Nanobody variants against a FeoA-like protein

The target is a ferrous iron transporter FeoA-like domain-containing protein from the Terrabacteria group, and the sequence shown may be a single domain of it. The binding site spreads across strands, helices and nearby loops.

Target sequence: MQPLTKVMQGATCTVKWALGLPETVEKLHELKIEQGSKLQVVCKSSDYMIIGVGSKRYAVGNEIAGRIQV

Starting nanobody (VHH) sequence: EVQLLESGGGLVQPGGSLRLSCAASGFTFSSYAMSWVRQAPGKGPEWVSGINSKTNNKYYADSVQGRFTISRDNSKNTLYLQMNSLRAEDTAVYYCARGGADGIGIFFIDDDFDSRGQGTLVTVSS

Predicted starting complex, target first:
Amino acid sequence: MQPLTKVMQGATCTVKWALGLPETVEKLHELKIEQGSKLQVVCKSSDYMIIGVGSKRYAVGNEIAGRIQV
Amino acid sequence: EVQLLESGGGLVQPGGSLRLSCAASGFTFSSYAMSWVRQAPGKGPEWVSGINSKTNNKYYADSVQGRFTISRDNSKNTLYLQMNSLRAEDTAVYYCARGGADGIGIFFIDDDFDSRGQGTLVTVSS
Repeated sequence: MQPLTKVMQGATCTVKWALGLPETVEKLHELKIEQGSKLQVVCKSSDYMIIGVGSKRYAVGNEIAGRIQV
Repeated sequence: EVQLLESGGGLVQPGGSLRLSCAASGFTFSSYAMSWVRQAPGKGPEWVSGINSKTNNKYYADSVQGRFTISRDNSKNTLYLQMNSLRAEDTAVYYCARGGADGIGIFFIDDDFDSRGQGTLVTVSS
């Protein structure tokens, strides 16, 4: 188990759980970022990542991505 | 109704500069993260930059880092993108887009037009 920020660019991973305030976790679930979801790490940078979730892409700050355990 | 109106695009030579503006209405601008997304002819949307509402943190795609500066003026409900050292590959229609409502650092890339404006064309050509 590792934070999403440690996953290599181009890799696919499966969400184990997310850390944070209930409302933050709830918003992630609305985007289908929840236990069992497959994520693709499309691009990594020093302070953000671009992730793929189904047919959608999101740019995510590392402060949020680091709270997602995979 | 949410309205976003982009402006400031135009024709510019390589190495030139442009400043884009996005006028927002129909929602509490200061409560939303905002971003710029661009779409070159025949390409899918590319996320360019984002700015949080609560922390005012700014994020840039690697392709524009060091050349573009995102900013916002919440008193004027306006988002800006200062584009310097422009290159031919920056040619695209630029859209501003509303992001997450509670100020978390999540920015949408593949949203439909319901959450972004009609765009402003930037053409970088000699």

Residues are numbered sequentially along each chain, not by an antibody scheme. The target's strands contribute Tyr48, Ile50 and the run from Lys56 to Gly61 to the site. Its helices add Thr24, Lys27, Leu28, Leu31, Glu63 and Ile64, and its loops add Ser45, Asp47 and Ser55. The binder meets this surface with its CDR2 and CDR3 loops and part of its framework.

All structures and binding effects described here are computed, not measured. Each variant is made by mutating the incumbent, the best binder so far, and is compared with it.

1. Does Asp110Trp loosen the binder's hold on the target? Prediction: Yes, the hold is reduced, and the starting design remains the incumbent. Binder Asp110, in CDR3, rests against target Arg57, forming a salt bridge with its side chain and a hydrogen bond with its backbone. Tryptophan replaces this small acid with a large aromatic group that may be hard to accommodate. The variant has no reliable modelled pose, so that explanation is tentative.

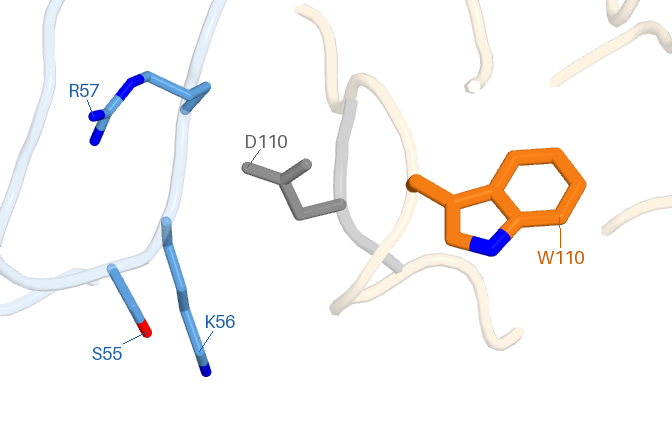
Asp110Trp is shown with the old side chain in gray, the new one in orange, and target Ser55, Lys56 and Arg57 in blue. Each close-up shows one of several predicted models, with close polar atoms joined by dashes; some don't hold up in repeat predictions, and the text doesn't count them.

2. Were the binder to carry Asp110Tyr, how would it fare against the incumbent? Prediction: Likely worse, so Asp110 stays. Tyrosine can form hydrogen bonds through its hydroxyl, but it too puts a bulky aromatic ring where aspartate meets target Arg57. Poor fit is again a plausible cause, although the binder's placement is too uncertain to show what the ring touches.

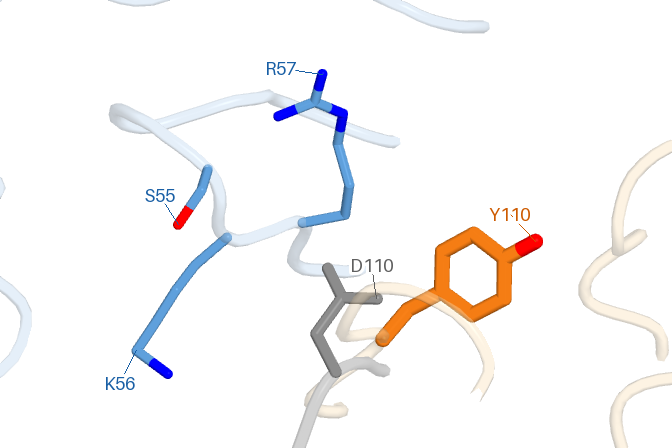
Asp110Tyr is shown beside target Ser55, Lys56 and Arg57.

3. Is the Tyr59Ala variant the better binder here? Prediction: No, it is far worse, and Tyr59 is retained. This CDR2 tyrosine lies against target Asp47 and Gly61 and hydrogen-bonds to target Glu63. Alanine has neither a ring to cover that surface nor a hydroxyl to offer the carboxylate. Those losses probably explain the drop, though no dependable pose emerges for the variant.

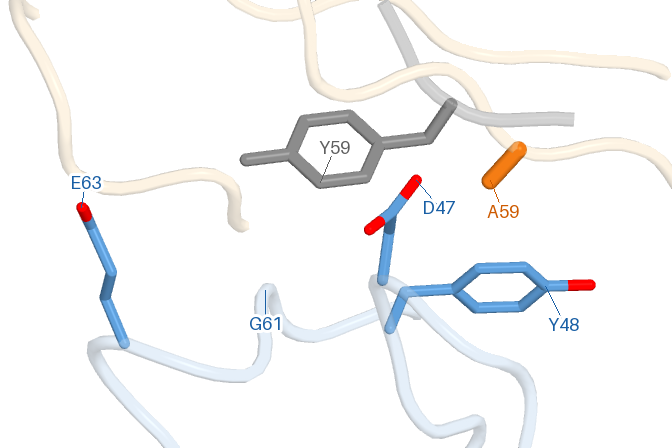
Tyr59Ala is shown with target Asp47, Tyr48, Gly61 and Glu63.

4. Assuming the Gly105Pro variant were built, would it beat the incumbent? Prediction: Most likely yes, by a wide margin, and it becomes the incumbent. Gly105, in the binder's CDR3, shares a backbone hydrogen bond with target Gly61. Proline keeps that bond and settles its ring against target Gly61, Glu63 and Ile64, while binder Asn57 gains a hydrogen bond to target Glu63. The added packing probably helps, and exchanging flexible glycine for constrained proline may also hold the loop nearer its bound shape.

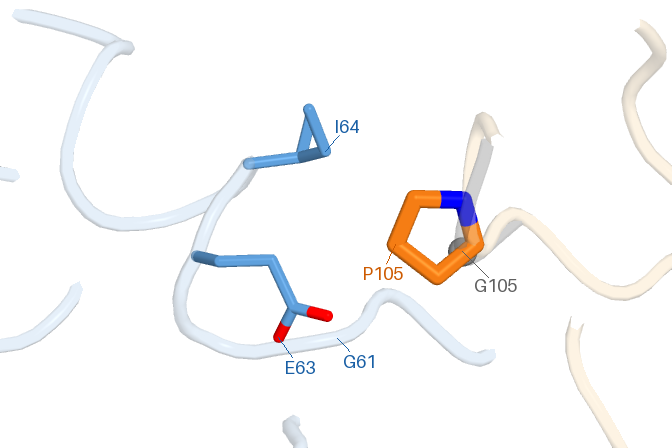
Gly105Pro is shown with target Gly61, Glu63 and Ile64.

5. Does Asp110His weaken the binder's grip? Prediction: Yes, greatly, and the incumbent stands. Histidine leans on target Lys56 and gives up the aspartate's contacts with target Arg57. Binder Ile109 gains contact with target Ala59, but hydrogen bonds disappear between the backbone of binder Pro45 and target Arg57, and between binder Asn57 and target Glu63. An aromatic side chain here seems to disturb the interface well beyond its own neighbours.

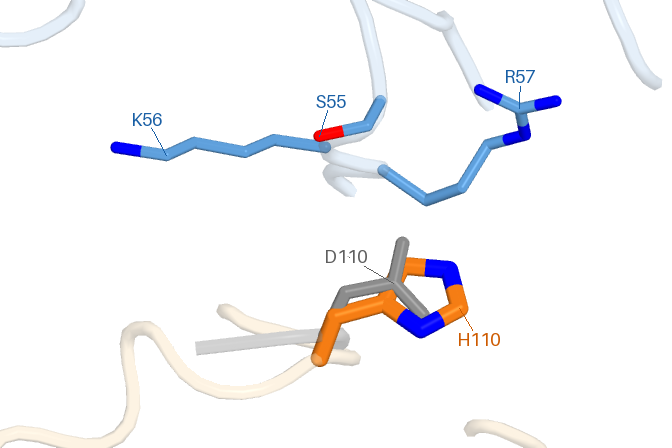
Asp110His is shown near target Ser55, Lys56 and Arg57.

6. With Asn57Lys and Gly100Leu together, how would the binder compare with the incumbent? Prediction: Likely better, and both mutations join Pro105 in the new incumbent. In CDR2, binder position 57 trades a hydrogen bond to target Glu63 for contact with target Asp47, placing a positive side chain beside an acid. In CDR3, Gly100 has no lasting target contact, whereas leucine just grazes target Lys27 and Leu31. Either charge matching or extra nonpolar surface could help, and their contributions cannot be separated.

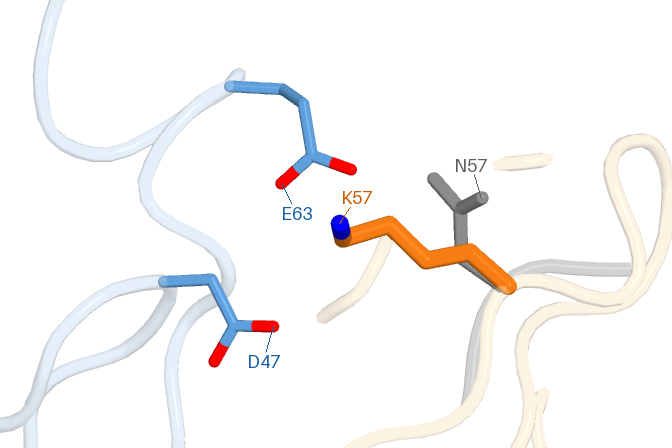
Asn57Lys is shown with target Asp47 and Glu63.

7. Is the variant with Ile109Arg and Asp111Tyr a better binder than the incumbent? Prediction: No, it is much worse, and neither CDR3 mutation is kept. Binder Ile109 nestles against target Ile50, Arg57 and Tyr58, while arginine only brushes the last of these. Binder position 111 loses its faint contact with target Lys56. Target Arg57 also loses its salt bridge to binder Asp110 and its hydrogen bond to binder Pro45. A positive charge may be unwelcome so near a target arginine, but the new tyrosine could share the blame.

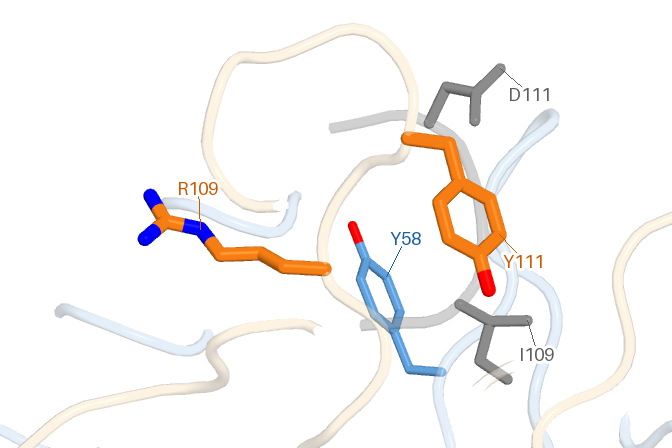
Ile109Arg and Asp111Tyr are shown with target Tyr58, the old binder overlaid on the new pose.

8. If the Phe108Pro variant were made, would it outperform the incumbent? Prediction: Most likely yes, and Pro108 is carried forward with Lys57, Leu100 and Pro105. Phe108, in the binder's CDR3, touches target Leu31 and Tyr58, and proline keeps only the Tyr58 contact. However, neighbouring binder Ile109 recovers a backbone hydrogen bond with target Arg57 that is also seen in the starting design. Proline may shape the loop for pairing with the target strand, a benefit that could outweigh its smaller surface.

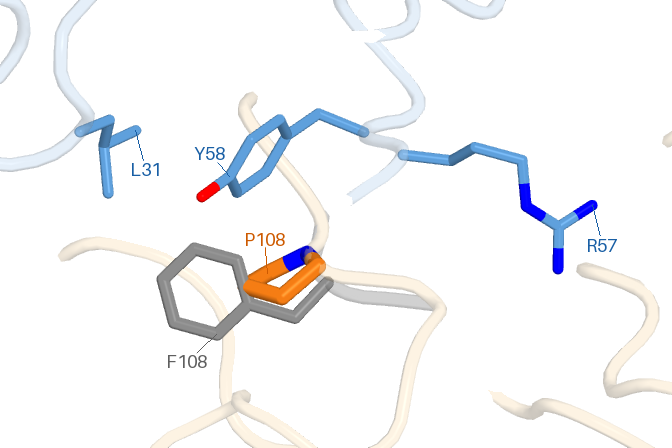
Phe108Pro is shown with target Leu31, Arg57 and Tyr58.

9. Do Pro108Arg and Ile109Trp together reduce the binder's hold? Prediction: Yes, sharply, so the incumbent is unchanged. Arginine still meets target Tyr58, and tryptophan covers target Ile50, Arg57 and Tyr58 while also reaching Ala59. Yet the backbone hydrogen bond from binder position 109 to target Arg57 is gone. That arginine also loses its packing and salt bridge with binder Asp110 and its bond to binder Pro45. The larger pair may push the loop off the strand, even while touching more of it.

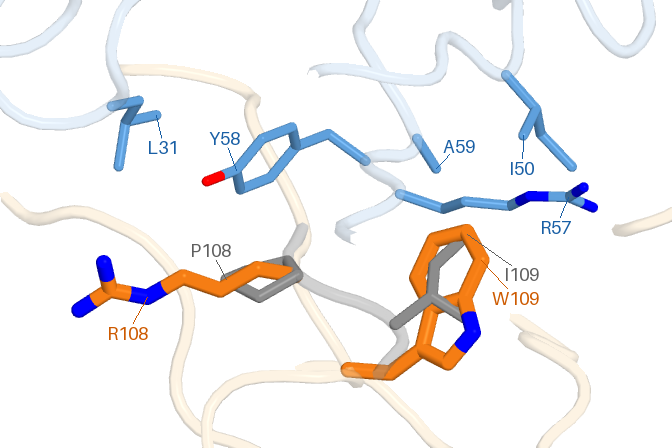
Pro108Arg and Ile109Trp are shown with target Leu31, Ile50, Arg57, Tyr58 and Ala59.

10. Were the binder to carry Pro108Tyr, how would it fare? Prediction: Likely worse than the incumbent, which keeps Pro108. Tyrosine preserves the contact with target Tyr58 and reaches target Leu31, as phenylalanine does, but binder Leu100 loses its own contact with that leucine. The two binder side chains may compete for one patch, and the loop may also miss proline's constraint.

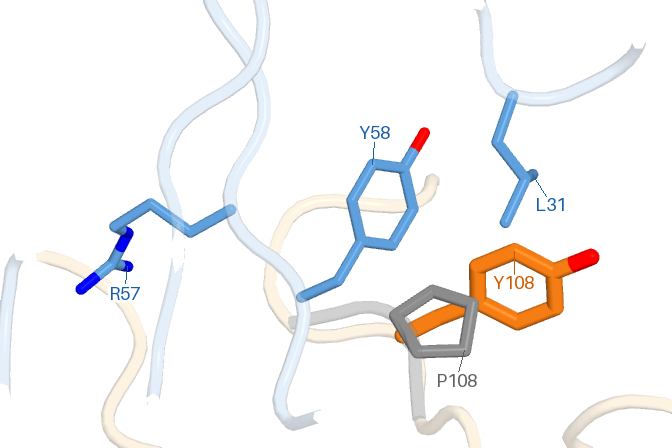
Pro108Tyr is shown beside target Leu31, Arg57 and Tyr58.

11. Is the Asp110Glu variant the stronger binder? Prediction: No, it is comparable, and Asp110 stays. Glutamate reproduces the aspartate's packing and salt bridge with target Arg57, along with the hydrogen bond to that residue's backbone. The site appears to have room for an acid that is one carbon longer, but gains nothing evident from it.

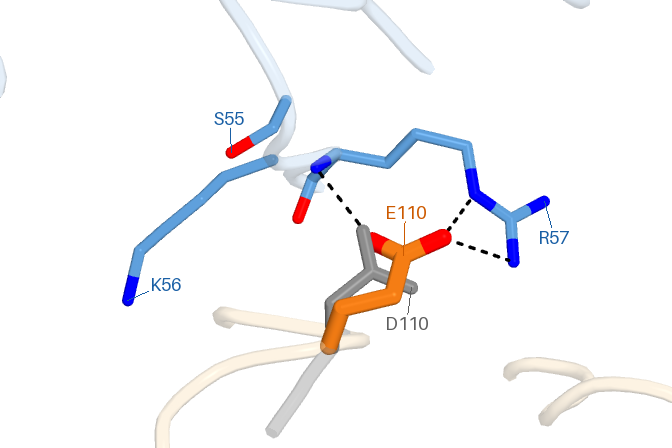
Asp110Glu is shown with target Ser55, Lys56 and Arg57.

12. Assuming a variant with Lys57His and Ile106Leu were built, would it beat the incumbent? Prediction: Probably not; it would fall short, and neither mutation is adopted. In the incumbent, binder Lys57 lies against target Asp47 and forms a salt bridge with it, whereas histidine offers a hydrogen bond. At CDR3 position 106, leucine touches target Leu31, Tyr58 and Val60 just as isoleucine does, and binder Asp110 gains contact with target Lys56. The lost charge pair is a plausible cost, but leucine's different branching may matter too.

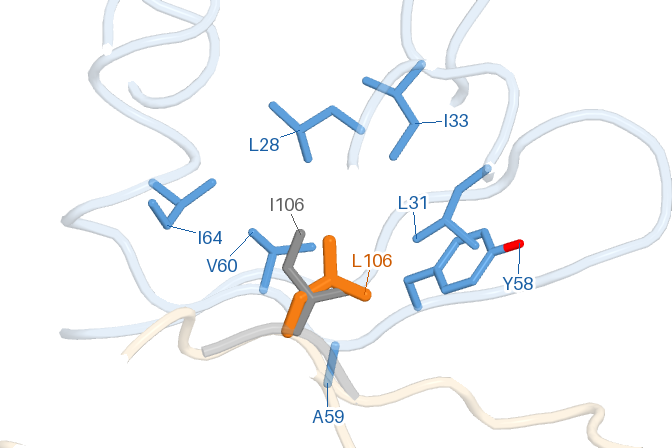
Ile106Leu is shown among target residues including Leu28, Leu31, Tyr58, Val60 and Ile64.

13. Does pairing Leu100Trp with Ile104Glu loosen the hold on the target? Prediction: Yes, it weakens, and both CDR3 mutations are dropped. Tryptophan keeps the contact with target Leu31 and adds target Lys27. Glutamate leaves target Thr24 and Lys27, where isoleucine rests, for target Ile64. Binder Ile106 parts from target Leu31, and target Tyr48 loses contact with binder Tyr59 while gaining a backbone hydrogen bond with binder Asp62. Added bulk, a charge beside nonpolar surface, or both may unsettle packing along the helices.

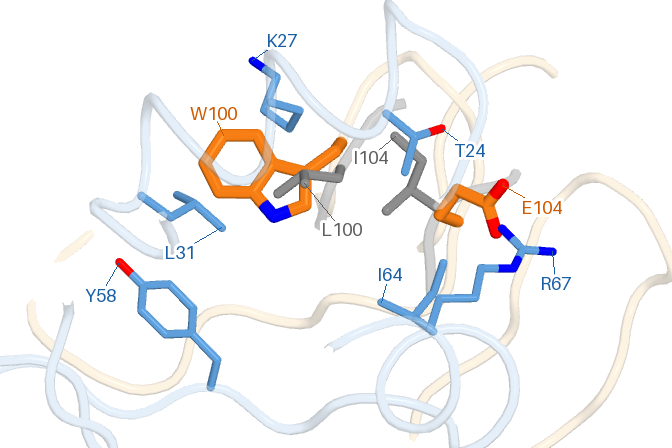
Leu100Trp and Ile104Glu are shown with target Thr24, Lys27, Leu31, Tyr58, Ile64 and Arg67.

14. How would a binder carrying Pro105Trp fare relative to the incumbent? Prediction: Likely far worse, so Pro105 remains. Tryptophan maintains the packing and backbone hydrogen bond with target Gly61, but it lies against target Asp47 and Tyr48 instead of Glu63 and Ile64. Binder Lys57 and Tyr59 both lose contact with target Asp47, including the lysine's salt bridge. The large ring appears to crowd out CDR2, and new contacts from binder Asp62 to target Tyr48 and binder Ile106 to target Leu28 do not compensate.

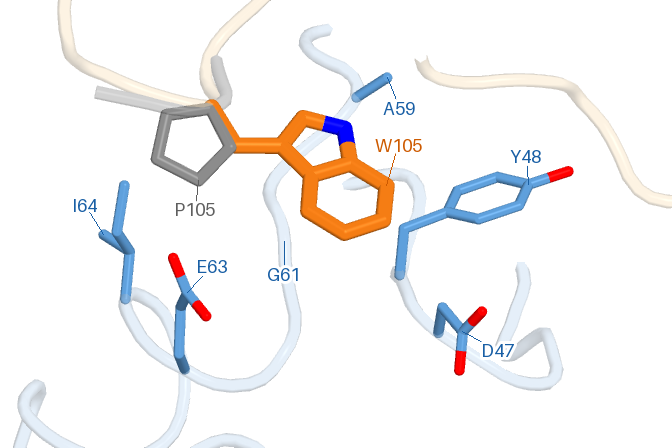
Pro105Trp is shown with target Asp47, Tyr48, Ala59, Gly61, Glu63 and Ile64.

15. Is the variant combining Ile104Gly and Pro105Phe the better binder? Prediction: No, it is far worse, and the incumbent stands. Glycine gives up the packing against target Thr24 and Lys27 and only skims target Glu63 and Ile64. Phenylalanine sits on target Ala59 and Gly61, with backbone hydrogen bonds to target Gly61 and Glu63. Binder Phe107 loses its packing against target Ala59, binder Leu100 shifts from target Leu31 to Lys27, and binder Asp102 picks up target Thr24. The loop seems to settle into a poorer fit, which either mutation could cause.

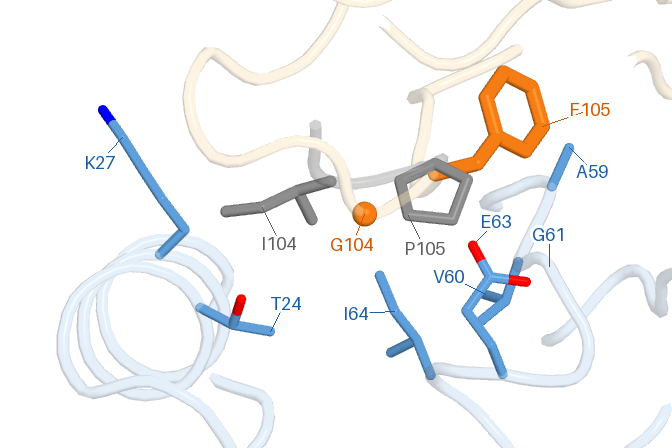
Ile104Gly and Pro105Phe are shown with target residues including Thr24, Lys27, Ala59, Gly61, Glu63 and Ile64.

16. If built, would the Leu100Arg variant surpass the incumbent? Prediction: Probably not; it would bind less well, and Leu100 is kept. Both side chains touch target Leu31. Elsewhere, binder Tyr59 loses contact with target Tyr48, binder Asp62 gains a backbone hydrogen bond to that residue, and binder Ile104 reaches target Ile64. These shifts do not clearly explain the result, though a charged side chain may be a poorer partner for the target's nonpolar leucine.

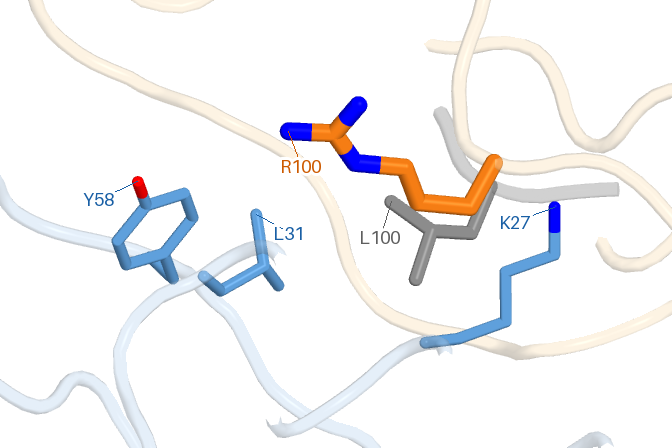
Leu100Arg is shown with target Lys27, Leu31 and Tyr58.

17. Does Asp110Pro reduce how well the binder holds the target? Prediction: No, the hold is about the same, and the incumbent keeps Asp110. Proline makes no persistent target contact, so the aspartate's salt bridge, packing and hydrogen bond with target Arg57 all vanish, as does binder Pro45's bond to that arginine. The contacts do not explain why this costs so little. The result suggests that the aromatic replacements suffer more from their bulk or shape than from the missing charge.

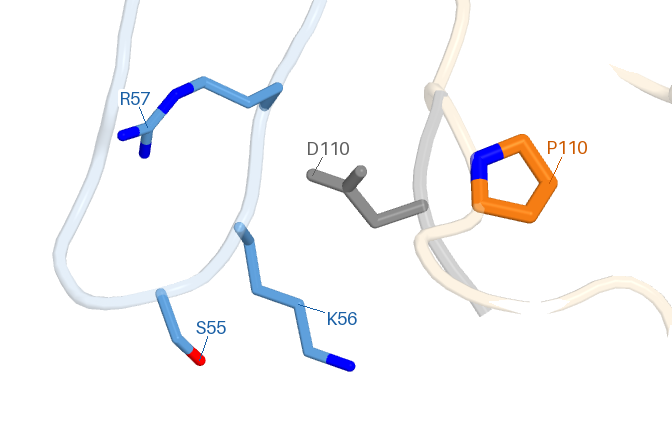
Asp110Pro is shown beside target Ser55, Lys56 and Arg57.

18. Were the binder to carry Lys58Arg, how would it compare? Prediction: Likely on par with the incumbent, so Lys58 stays. Either side chain at this CDR2 position is positively charged and makes only glancing contact with target Asp47, which fits a neutral exchange. Neighbouring binder Lys57 loses its salt bridge to that aspartate without an evident penalty, so this charge pair may not be essential either.

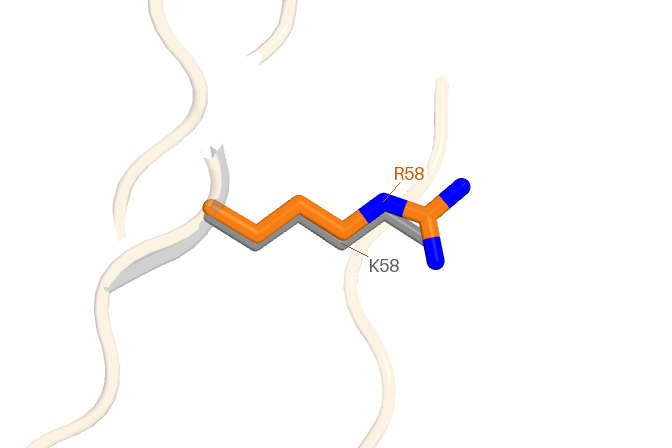
Lys58Arg is shown with no target residue close enough to be drawn.

19. Is the variant with Pro105His and Asp112Trp the better binder here? Prediction: No, it is much worse, and neither CDR3 mutation is retained. Binder Pro105 fits against target Gly61, Glu63 and Ile64, whereas binder Asp112 has no consistent target contact. The variant cannot be placed on the target with confidence, so its contacts are unknown. The outcome resembles those of other variants with aromatic rings at position 105, but Trp112 may also contribute.

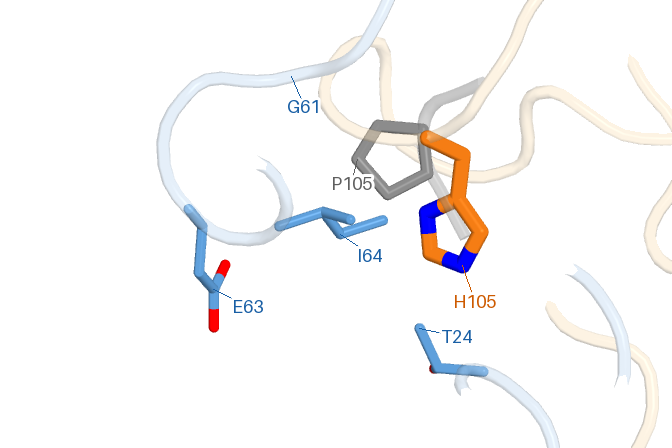
Pro105His is shown with target Thr24, Gly61, Glu63 and Ile64.

The best design overall is variant 8, which carries Asn57Lys, Gly100Leu, Gly105Pro and Phe108Pro. It is predicted to bind far better than the starting design, and its interface is modelled with confidence.

Final nanobody sequence: EVQLLESGGGLVQPGGSLRLSCAASGFTFSSYAMSWVRQAPGKGPEWVSGINSKTNKKYYADSVQGRFTISRDNSKNTLYLQMNSLRAEDTAVYYCARGLADGIPIFPIDDDFDSRGQGTLVTVSS

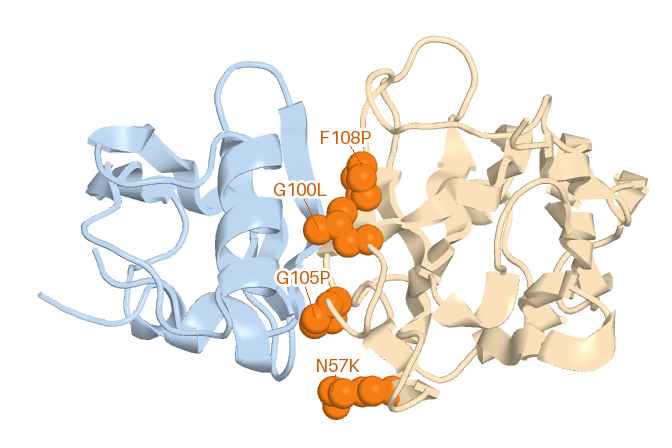
The whole final complex is shown with the target in pale blue, the binder in pale orange, and the side chains that differ from the start as orange spheres.

The predictions favor a CDR3 that pairs its backbone with the target strand, with binder Pro105, Phe107 and Ile109 bonding to target Gly61, Ala59 and Arg57, respectively. Proline at binder positions 105 and 108 has the clearest support, since each improves predicted binding as a single mutation. In CDR2, Tyr59 is strongly preferred to alanine, its ring lying against target Asp47, Tyr48 and Gly61 as it hydrogen-bonds to target Glu63. Binder framework residues Pro45, Trp47 and Asp62 add contacts, though no variant tests them.

Around this core, the predictions favor medium-sized nonpolar side chains on the binder: Leu100 against target Leu31, Ile104 against target Thr24 and Lys27, Ile106 against target Leu31, Tyr58 and Val60, and Ile109 against target Ile50, Arg57 and Tyr58. Lysine at binder position 57 appears to suit target Asp47. The evidence for binder positions 57, 104, 106 and 109 is less direct, because it comes only from paired mutations.

Binder position 110 accepts aspartate, glutamate or proline about equally, despite their different contacts. The predictions disfavor aromatic side chains there and at positions 105 and 108, arginine at position 100, and the tested combinations that put a charge at position 104 or a charge or extra bulk at position 109.